# Sequence edits in a 71-residue minibinder against a sigma-70 region 4 type 2 domain protein

The target is an RNA polymerase sigma factor 70 region 4 type 2 domain-containing protein from Bacillota.

Target sequence: MDKAEKIALLRRFMEAGQIFNRKAGEVASLRESLGRVTYSYEPRIIGGSIYRSREFDTVGRIVDLEKEIRDTLSLMLDLREEIEFLIERVEDARLRLLLYYRYIDCLPWEEIAENLEVASRSVFRLHARALDALNI

Starting binder sequence: MSRDDLISAVLSVDEFDEEDIESIIDYIMEVIEENGDSDEVVDEAFEEMVEYGILTEEEKELLLEAIRKRR

Predicted structure:
Amino acid sequence: MDKAEKIALLRRFMEAGQIFNRKAGEVASLRESLGRVTYSYEPRIIGGSIYRSREFDTVGRIVDLEKEIRDTLSLMLDLREEIEFLIERVEDARLRLLLYYRYIDCLPWEEIAENLEVASRSVFRLHARALDALNI
Amino acid sequence: MSRDDLISAVLSVDEFDEEDIESIIDYIMEVIEENGDSDEVVDEAFEEMVEYGILTEEEKELLLEAIRKRR
């Protein structure tokens, strides 16, 4: 597997986490919106047509998002386990730690460099070495 | 090439976390400060970022295009 393919595989957990955070933020925003107004769950029938309030549609969206969030969490748990298994096969402890910081802890490069006590430019070279050591 | 030009180019490309953007910019600016800002030096710096696994080939191409438009 080339380096780009390894990165894409490792990033799947990070990307699922980003999706989770976006959806969780949307739920929080929608719940705040409901807290400011009185809302109705019941559609109304006018002239033989069913009308839904804005608040009814908001509750429906929250319910849908919460299902999507649960599905995303299930995926994240599976991806984390897969990625941890791959990282643990790397023999060099420092390269394993770099991969954990980046792809499990989702840390920015500057923080990884600080944690490993290396210069920022050195962390990039270590990352390349870690990917080469990742036997997949 | 100025830091502001590089910042504008990076911000024009989706998919970068704000905290990673600074690391990318710092690397490129450091190479430029040491070696000059010829097209050759800039291209090589971005190629190194791809080899390190920090940028994809696609991201490199988009950033280089954005930089050239601003110059």

Every structure and every outcome below was computed; no laboratory measurement of binding informs this document.

## The helix 2 face

The first design carried four edits: Asp17Lys, Glu19Asp, Ser23Gly and Tyr27Val. Together they were predicted to render the binder no more or less sticky toward the target. Asp17, in the loop before helix 2, had only grazed target Gln18, and Lys17 made no lasting contact. On helix 2, Asp19 lost the contact Glu19 had made with target Pro108, while Gly23 kept only a slight touch on Phe124. Val27 still lay against target Arg121 and Phe124, and also met Ser120. Binder Glu48 gained a salt bridge with Arg121, which may have offset the losses. The edits were not carried forward.

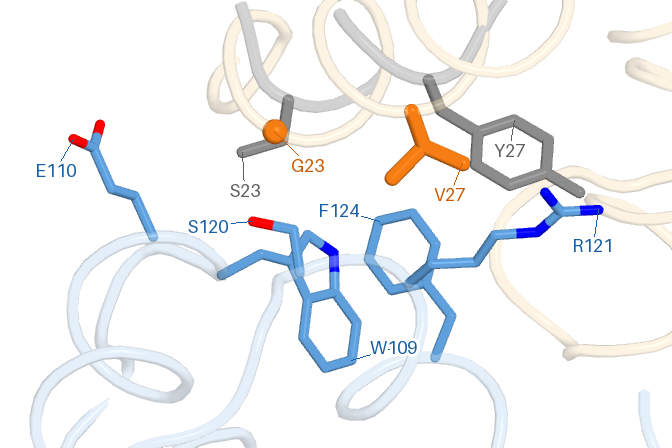
Tyr27Val and Ser23Gly, with the old side chains in gray, the new ones in orange and target residues Trp109, Glu110, Ser120, Arg121 and Phe124 in blue. Only one of the repeated predictions is pictured each time, with dashes for its possible hydrogen bonds; the discussion ignores those that don't recur across predictions.

The next design returned to the starting sequence and combined Tyr27Phe, Glu51Asp and Lys60Ala. Let's talk about this set: by prediction, it did not change binding to the target. Phe27 covered Arg121 and Phe124 just as Tyr27 had, which suggests that the ring matters more there than the hydroxyl. On helix 3, residue 51 held target Lys3 through its own backbone, and Asp51 did the same. Residue 60, on helix 4, touched nothing on the target before or after. The starting design remained the running best.

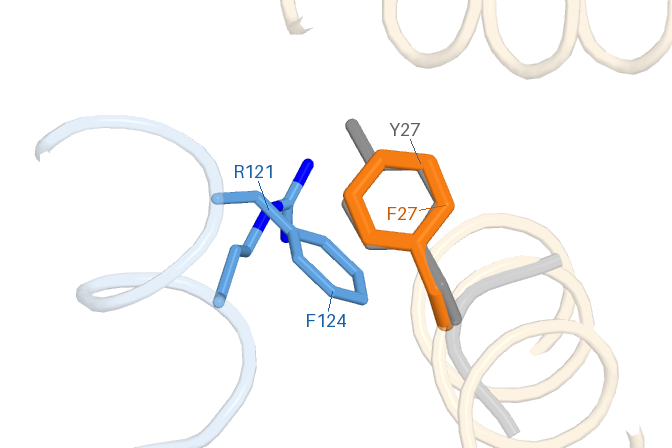
Tyr27Phe on helix 2, beside target residues Arg121 and Phe124.

## Helix 3, its loop and the Pro108 edge

Glu30Gln, Tyr52Arg and Ile54Trp came next, and were expected to weaken binding greatly. Tyr52, on helix 3, had rested on target Phe124 and Arg125, hydrogen-bonded to Arg125, and bonded to His127 through its backbone. Ile54, in the following loop, had filled space against Trp109 and Phe124; Glu30, on helix 2, had made only slight contact with Arg121. The model gave no dependable placement for the variant, so its new contacts cannot be described. One likely problem is charge, since Arg52 would put a positive group near target Arg125. The edits were dropped.

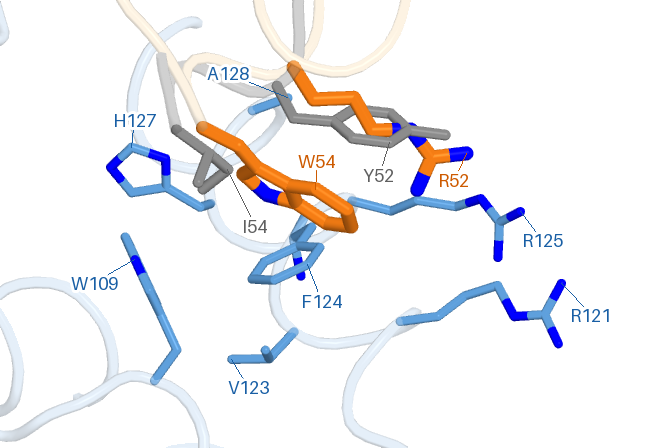
Ile54Trp and Tyr52Arg, laid onto the earlier design's pose, near target residues Trp109, Arg121, Val123, Phe124, Arg125, His127 and Ala128.

As for Glu19Lys, Glu30Asn and Glu51Lys, the binder ended up binding far worse in the prediction. Glu19 had sat against Pro108, Glu30 near Arg121, and Glu51 had bonded to Lys3 through its backbone. The variant's position on the target could not be modelled reliably. A plausible reason is that all three edits removed negative charge, and Lys51 would also face target Lys3 with a like charge. The running best was unchanged.

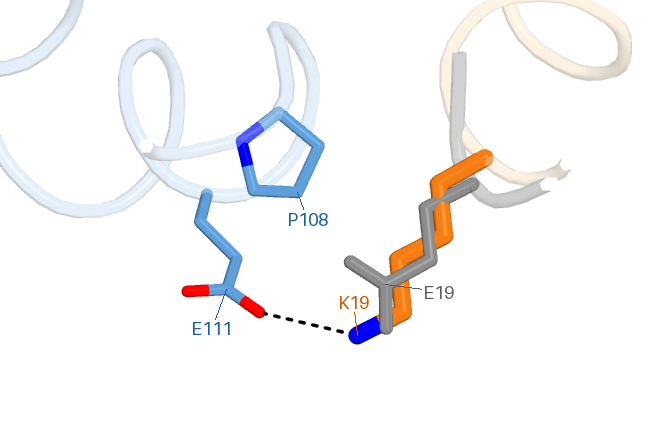
Glu19Lys on helix 2, near target residues Pro108 and Glu111.

Then came Asp20Asn, Ser23Ala, Glu30Ala and Glu51Arg. Now, when it comes to this group, predicted binding to the target got much worse. Asp20, on helix 2, had formed a salt bridge with target Arg102, while its side chain hydrogen-bonded to the backbone of Trp109. Asn20 has no charge with which to keep that salt bridge, a likely part of the loss. Ser23 had only brushed Trp109, Glu110 and Phe124. No trustworthy pose emerged, and the four edits cannot be separated. None was kept.

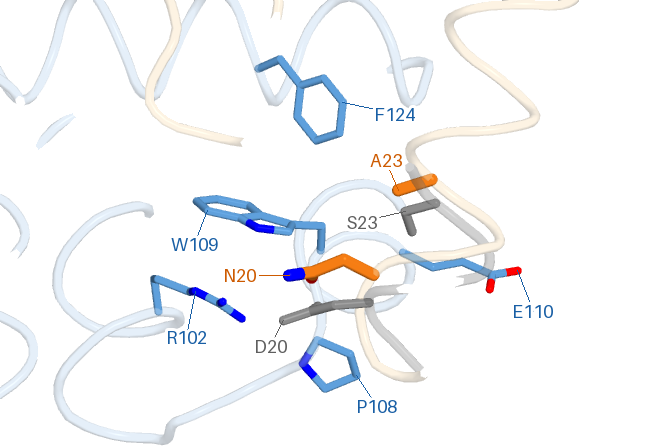
Asp20Asn and Ser23Ala on helix 2, near target residues Arg102, Pro108, Trp109, Glu110 and Phe124.

The variant with Ser23Pro, Tyr27His, Glu34Asp and Tyr52Phe was thought to leave this binder less able to bind the target, though the drop was plain rather than large. Here the new contacts could be read. Pro23 met Glu110 and Phe124, and His27 still covered Arg121 and Phe124. Asp34, on helix 2, lost the salt bridge Glu34 had made with Arg121, perhaps because its side chain is shorter. Phe52 kept its ring on Phe124 and Arg125 and its backbone bond to His127, but not the hydrogen bond to Arg125. The Glu51 backbone bond to Lys3 also disappeared. The starting design stayed in place.

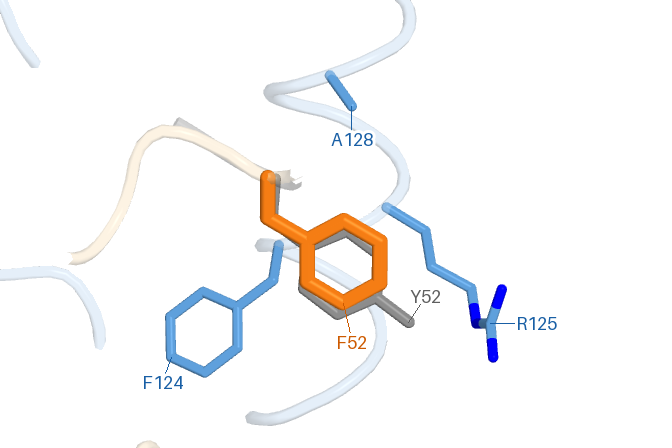
Tyr52Phe on helix 3, near target residues Phe124, Arg125 and Ala128.

## Asp20, Tyr52 and their neighbours

The following design held Asp20Glu, Ser23Glu, Tyr52Asn and Glu65Lys. It was predicted to be much less sticky toward the target. Glu20 preserved the charge of Asp20 but was longer, and Glu23 was bulkier than the serine it replaced. Asn52 gave up the aromatic ring that had covered Phe124 and Arg125, which may have cost the most. Residue 65, on helix 4, had no target contact to lose. The variant's pose was too uncertain to show what replaced the old contacts, and its edits were left behind.

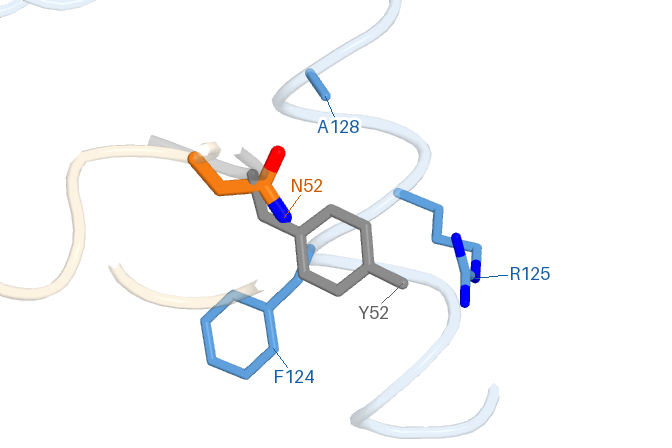
Tyr52Asn on helix 3, near target residues Phe124, Arg125 and Ala128.

Let's talk about Glu19Lys, Asp20Met, Tyr27Leu and Glu51Lys. Together they were predicted to hurt binding to the target badly. Met20 could not form the salt bridge that Asp20 had made with Arg102, and Leu27 replaced a ring that had lain on Arg121 and Phe124. Lys19 and Lys51 again swapped negative charge for positive near Pro108 and Lys3. Losing so much acidity beside a basic part of the target is a reasonable explanation, but the model could not settle on a pose. The running best stood.

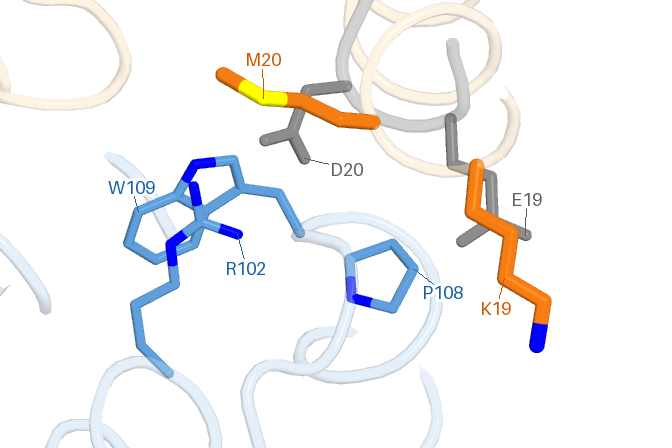
Asp20Met and Glu19Lys on helix 2, near target residues Arg102, Pro108 and Trp109.

Ser23Glu, Glu30Tyr, Glu51Lys and Ile54Leu were tried next, and were expected to weaken binding by a wide margin. Ile54Leu was the mildest change, swapping one greasy side chain for another of equal size but different shape against Trp109 and Phe124. Glu23 placed a negative charge close to target Glu110, where repulsion is likely. Tyr30 replaced an acid near Arg121, and Lys51 an acid near Lys3. With no firm pose, blame cannot be divided among them. The set was discarded.

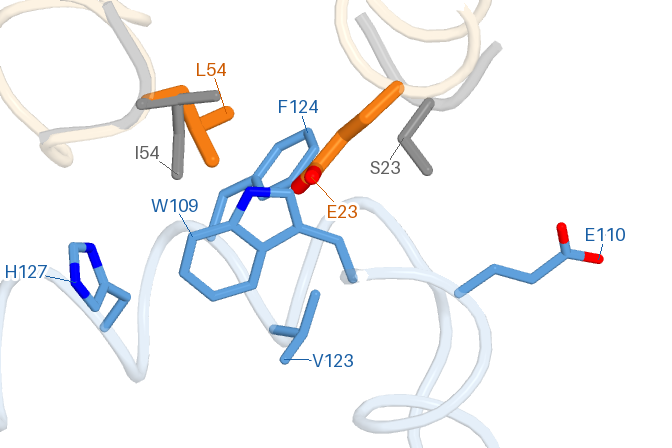
Ser23Glu and Ile54Leu, laid onto the earlier design's pose, near target residues Trp109, Glu110, Val123, Phe124 and His127.

As for Ser23Gly, Tyr27His, Glu30Asp and Tyr52Lys, the binder ended up binding far worse, again by prediction. Gly23 had appeared earlier in a set that left binding unchanged, and His27 in one with a smaller loss. Lys52 was new: it removed the ring from Phe124 and brought positive charge toward Arg125, a likely source of trouble. Asp30 kept its charge near Arg121 on a shorter side chain. The variant's contacts could not be resolved, and nothing was carried forward.

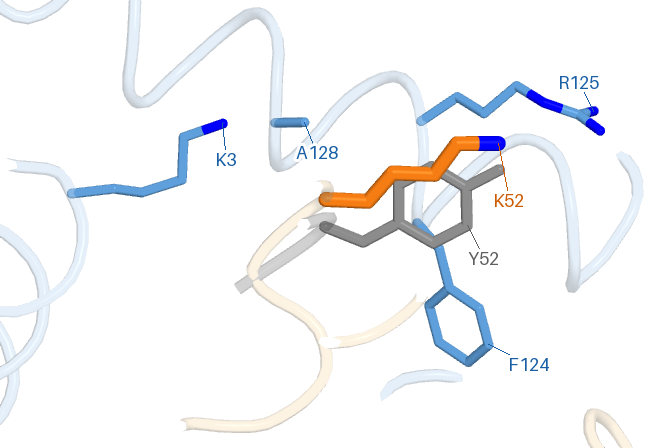
Tyr52Lys on helix 3, laid onto the earlier design's pose, near target residues Lys3, Phe124, Arg125 and Ala128.

The next set was Asp17Glu, Tyr27Phe, Glu51Asp and Tyr52Arg. When it comes to these four, predicted binding to the target got much worse. Phe27 and Asp51 had already appeared together without changing the predicted outcome, so suspicion falls on the other two. Glu17 lengthened an acid that had barely reached Gln18. Arg52 replaced the tyrosine on Phe124 and Arg125, and like charges would probably repel there. No usable pose was available to confirm this, and the running best stayed the same.

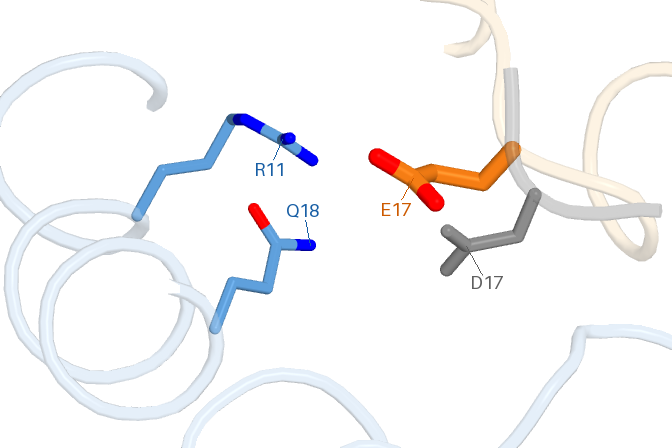
Asp17Glu in the loop before helix 2, laid onto the earlier design's pose, near target residues Arg11 and Gln18.

## Arg121, Phe124 and the Gly53 turn

The variant with Tyr27Gly, Glu30Ser, Glu34Ala and Gly53Asn was thought to leave this binder far less able to bind the target. Gly27 had no side chain to cover Arg121 and Phe124, and Ala34 could not form the salt bridge Glu34 had made with Arg121. Gly53, in the loop after helix 3, had lightly touched Lys3, Ile7, His127 and Leu131, so Asn53 may have been too bulky there. The loss of side chains around Arg121 seems at least as likely a cause, but the pose was unreliable. The edits went no further.

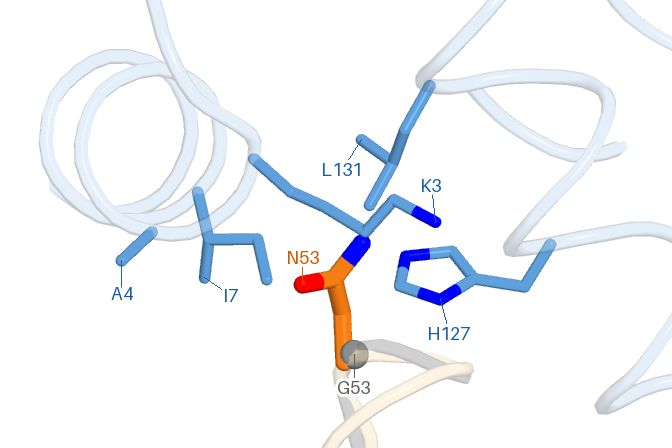
Gly53Asn in the loop after helix 3, laid onto the earlier design's pose, near target residues Lys3, Ala4, Ile7, His127 and Leu131.

Another design brought in Asp20Ile, Ser23Lys, Tyr52Leu and Ile54Met, and was predicted to be much less sticky toward the target. Ile20 had no charge to offer Arg102 and no polar group for the backbone of Trp109. Leu52 remained greasy but lacked the ring and hydroxyl that had met Phe124 and Arg125. Met54 exchanged a compact side chain for a longer one beside Trp109 and Phe124. The lost acid at position 20 is a sound suspect, though the uncertain pose leaves it unproven. The starting design was retained.

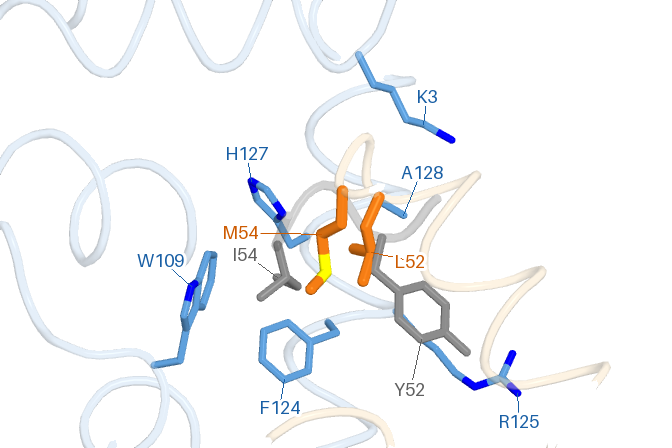
Tyr52Leu and Ile54Met, near target residues Lys3, Trp109, Phe124, Arg125, His127 and Ala128.

Let's talk about Asp20Ser, Tyr27Trp, Glu34Leu and Glu51Ile: they were predicted to hurt binding to the target severely. Trp27 kept an aromatic group facing Arg121 and Phe124, but a larger one. The other three edits each removed an acid: Ser20 near Arg102, Leu34 near Arg121 and Ile51 near Lys3. That loss of negative charge fits the outcome, though the model placed the variant too loosely to test the idea. None of the four was adopted.

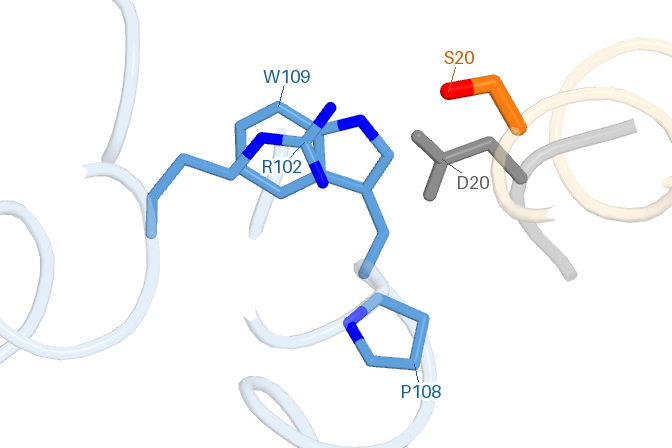
Asp20Ser on helix 2, laid onto the earlier design's pose, near target residues Arg102, Pro108 and Trp109.

## The Leu56 loop and helix 4

Tyr27Phe, Met49Leu, Thr56Leu and Lys69Arg followed, and were expected to improve binding. Phe27 still covered Arg121 and Phe124, and Leu49, on helix 3, lay against Phe124 as Met49 had. Thr56, in the loop before helix 4, had touched nothing, whereas Leu56 reached target Ala4 and Ile7. Glu59, on helix 4, also gained a salt bridge with Arg11. The new greasy contact probably helped, but no variant isolated it. Residue 69 stayed clear of the target. All four edits were carried forward into a new running best.

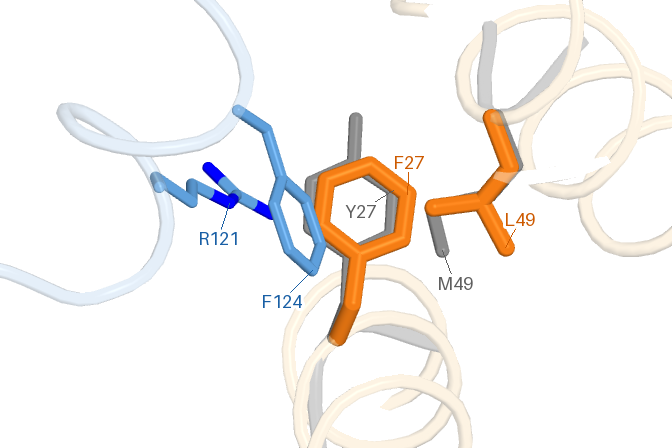
Tyr27Phe and Met49Leu, near target residues Arg121 and Phe124.

As for Asp20Ile, Ser23Trp, Leu49Glu and Tyr52Lys, added to that sequence, the binder ended up binding far worse in the prediction. Ile20 again gave up the acid facing Arg102, and Trp23 forced a large ring into a spot where serine had only brushed the target. Glu49 set a charge against Phe124, where Leu49 had been greasy, and Lys52 again faced Arg125. Several mismatches may have added up, and no clear pose was found to rank them. The running best was kept.

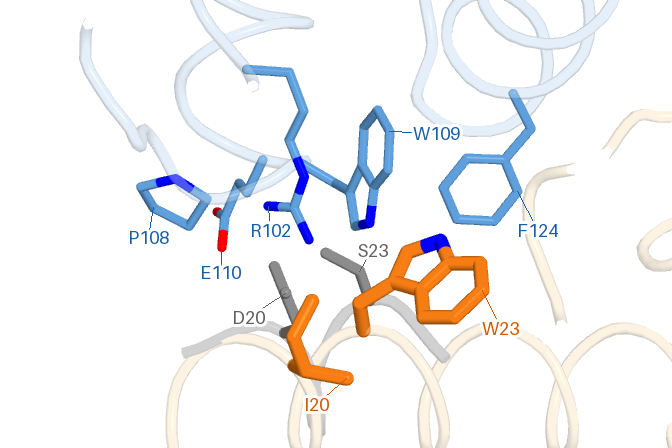
Asp20Ile and Ser23Trp, laid onto the earlier design's pose, near target residues Arg102, Pro108, Trp109, Glu110 and Phe124.

Leu11Ala, Ser38Thr and Glu51Asp were then added to the running best. When it comes to this trio, predicted binding to the target got better. The contacts do not explain why. Residue 11, on helix 1, and residue 38, in the loop after helix 2, met nothing on the target before or after. Asp51 kept the backbone bond to Lys3 that Glu51 had made. All three edits were carried forward.

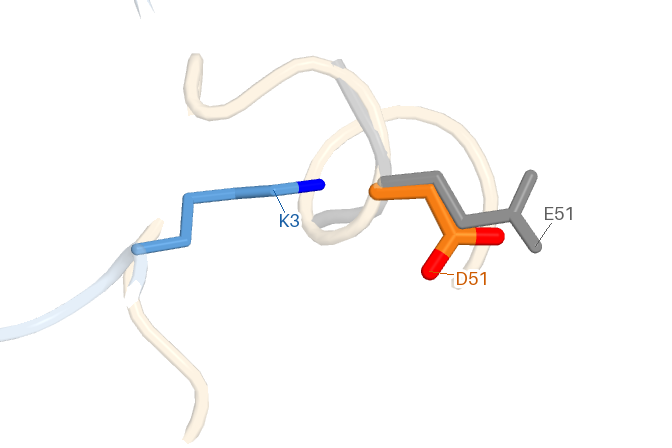
Glu51Asp on helix 3, near target residue Lys3.

The variant adding Glu15Leu, Ile28Val, Lys60Ala and Ile67Val was thought to leave this binder better able to bind the target. None of these residues touched the target, before or after. Instead, the unedited Phe16, beside position 15, settled against target Arg11, Met14 and Glu15. In exchange, Asp20 lost its hydrogen bond to the backbone of Trp109, and Glu30 a salt bridge with Arg121. The Phe16 contacts may account for the gain, but which edit brought them about is unknown. All four edits were carried forward.

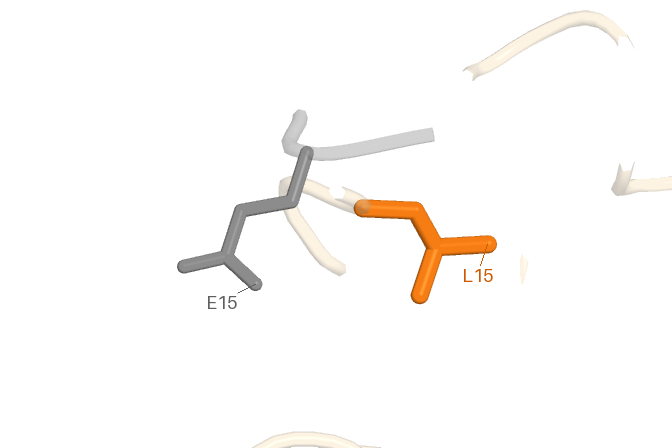
Glu15Leu in the loop before helix 2, where no target residue lies close enough to be drawn.

Glu19Ser, Ile54Tyr and Glu59Ile were made on that new running best, and were predicted to render the binder much less sticky toward the target. Glu19 had only skimmed Pro108, so Ser19 had little to lose. Tyr54 brought a bulky ring to the place where Ile54 had fitted against Trp109 and Phe124, and Ile59 could not keep the salt bridge with Arg11. Either change could be responsible, and the pose was too poorly defined to choose between them. The edits were rejected.

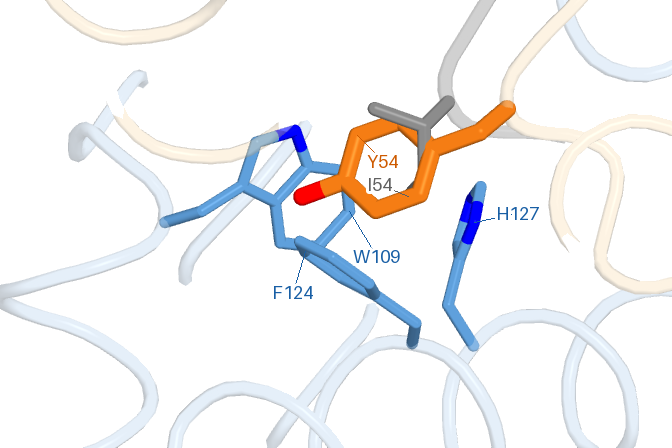
Ile54Tyr in the loop after helix 3, near target residues Trp109, Phe124 and His127.

The overall best was therefore the design completed by Glu15Leu, Ile28Val, Lys60Ala and Ile67Val, predicted to bind far better than the starting one.

Final binder sequence: MSRDDLISAVASVDLFDEEDIESIIDFVMEVIEENGDTDEVVDEAFEELVDYGILLEEEAELLLEAVRRRR

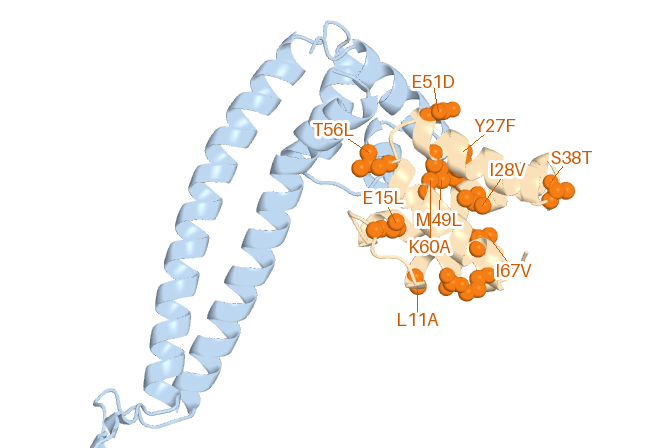
The whole final complex, with the target in pale blue, the binder in pale orange and the side chains that differ from the start as orange spheres.

## What this target wants from a binder

The predictions favor a greasy centre ringed by acids. At the centre is target Phe124, covered by binder Phe27, Leu49, Tyr52 and Ile54. Position 27 suits a phenylalanine or tyrosine; valine was tolerated once, while histidine, leucine, tryptophan and glycine appeared only in sets that lost binding. Position 52 favors tyrosine: phenylalanine came with a plain loss, and arginine, lysine, asparagine and leucine with large ones. Position 54 favors isoleucine, since tryptophan, leucine, methionine and tyrosine all came in sets that failed badly. Leucine served well at 49, and a glutamate there came with a large loss.

Around that centre, the target's arginines call for negative charge. Asp20 pairs with Arg102, Glu34 and Glu48 with Arg121, and Glu59 with Arg11. Every replacement at 20, even glutamate, came with a large loss, and every one at 34 with a loss. Position 51 accepted aspartate or glutamate, but lysine, arginine and isoleucine appeared only in failing sets. Leu56 and Phe16 add greasy contacts near Ala4, Ile7, Arg11 and Met14, in sets that were predicted to improve binding.

The clearest things to avoid are positive charge at 51 or 52, loss of the acid at 20, and bulk at 23 or 54. Edits nearly always came in groups, so these remain preferences drawn from patterns, not the proven effects of single residues.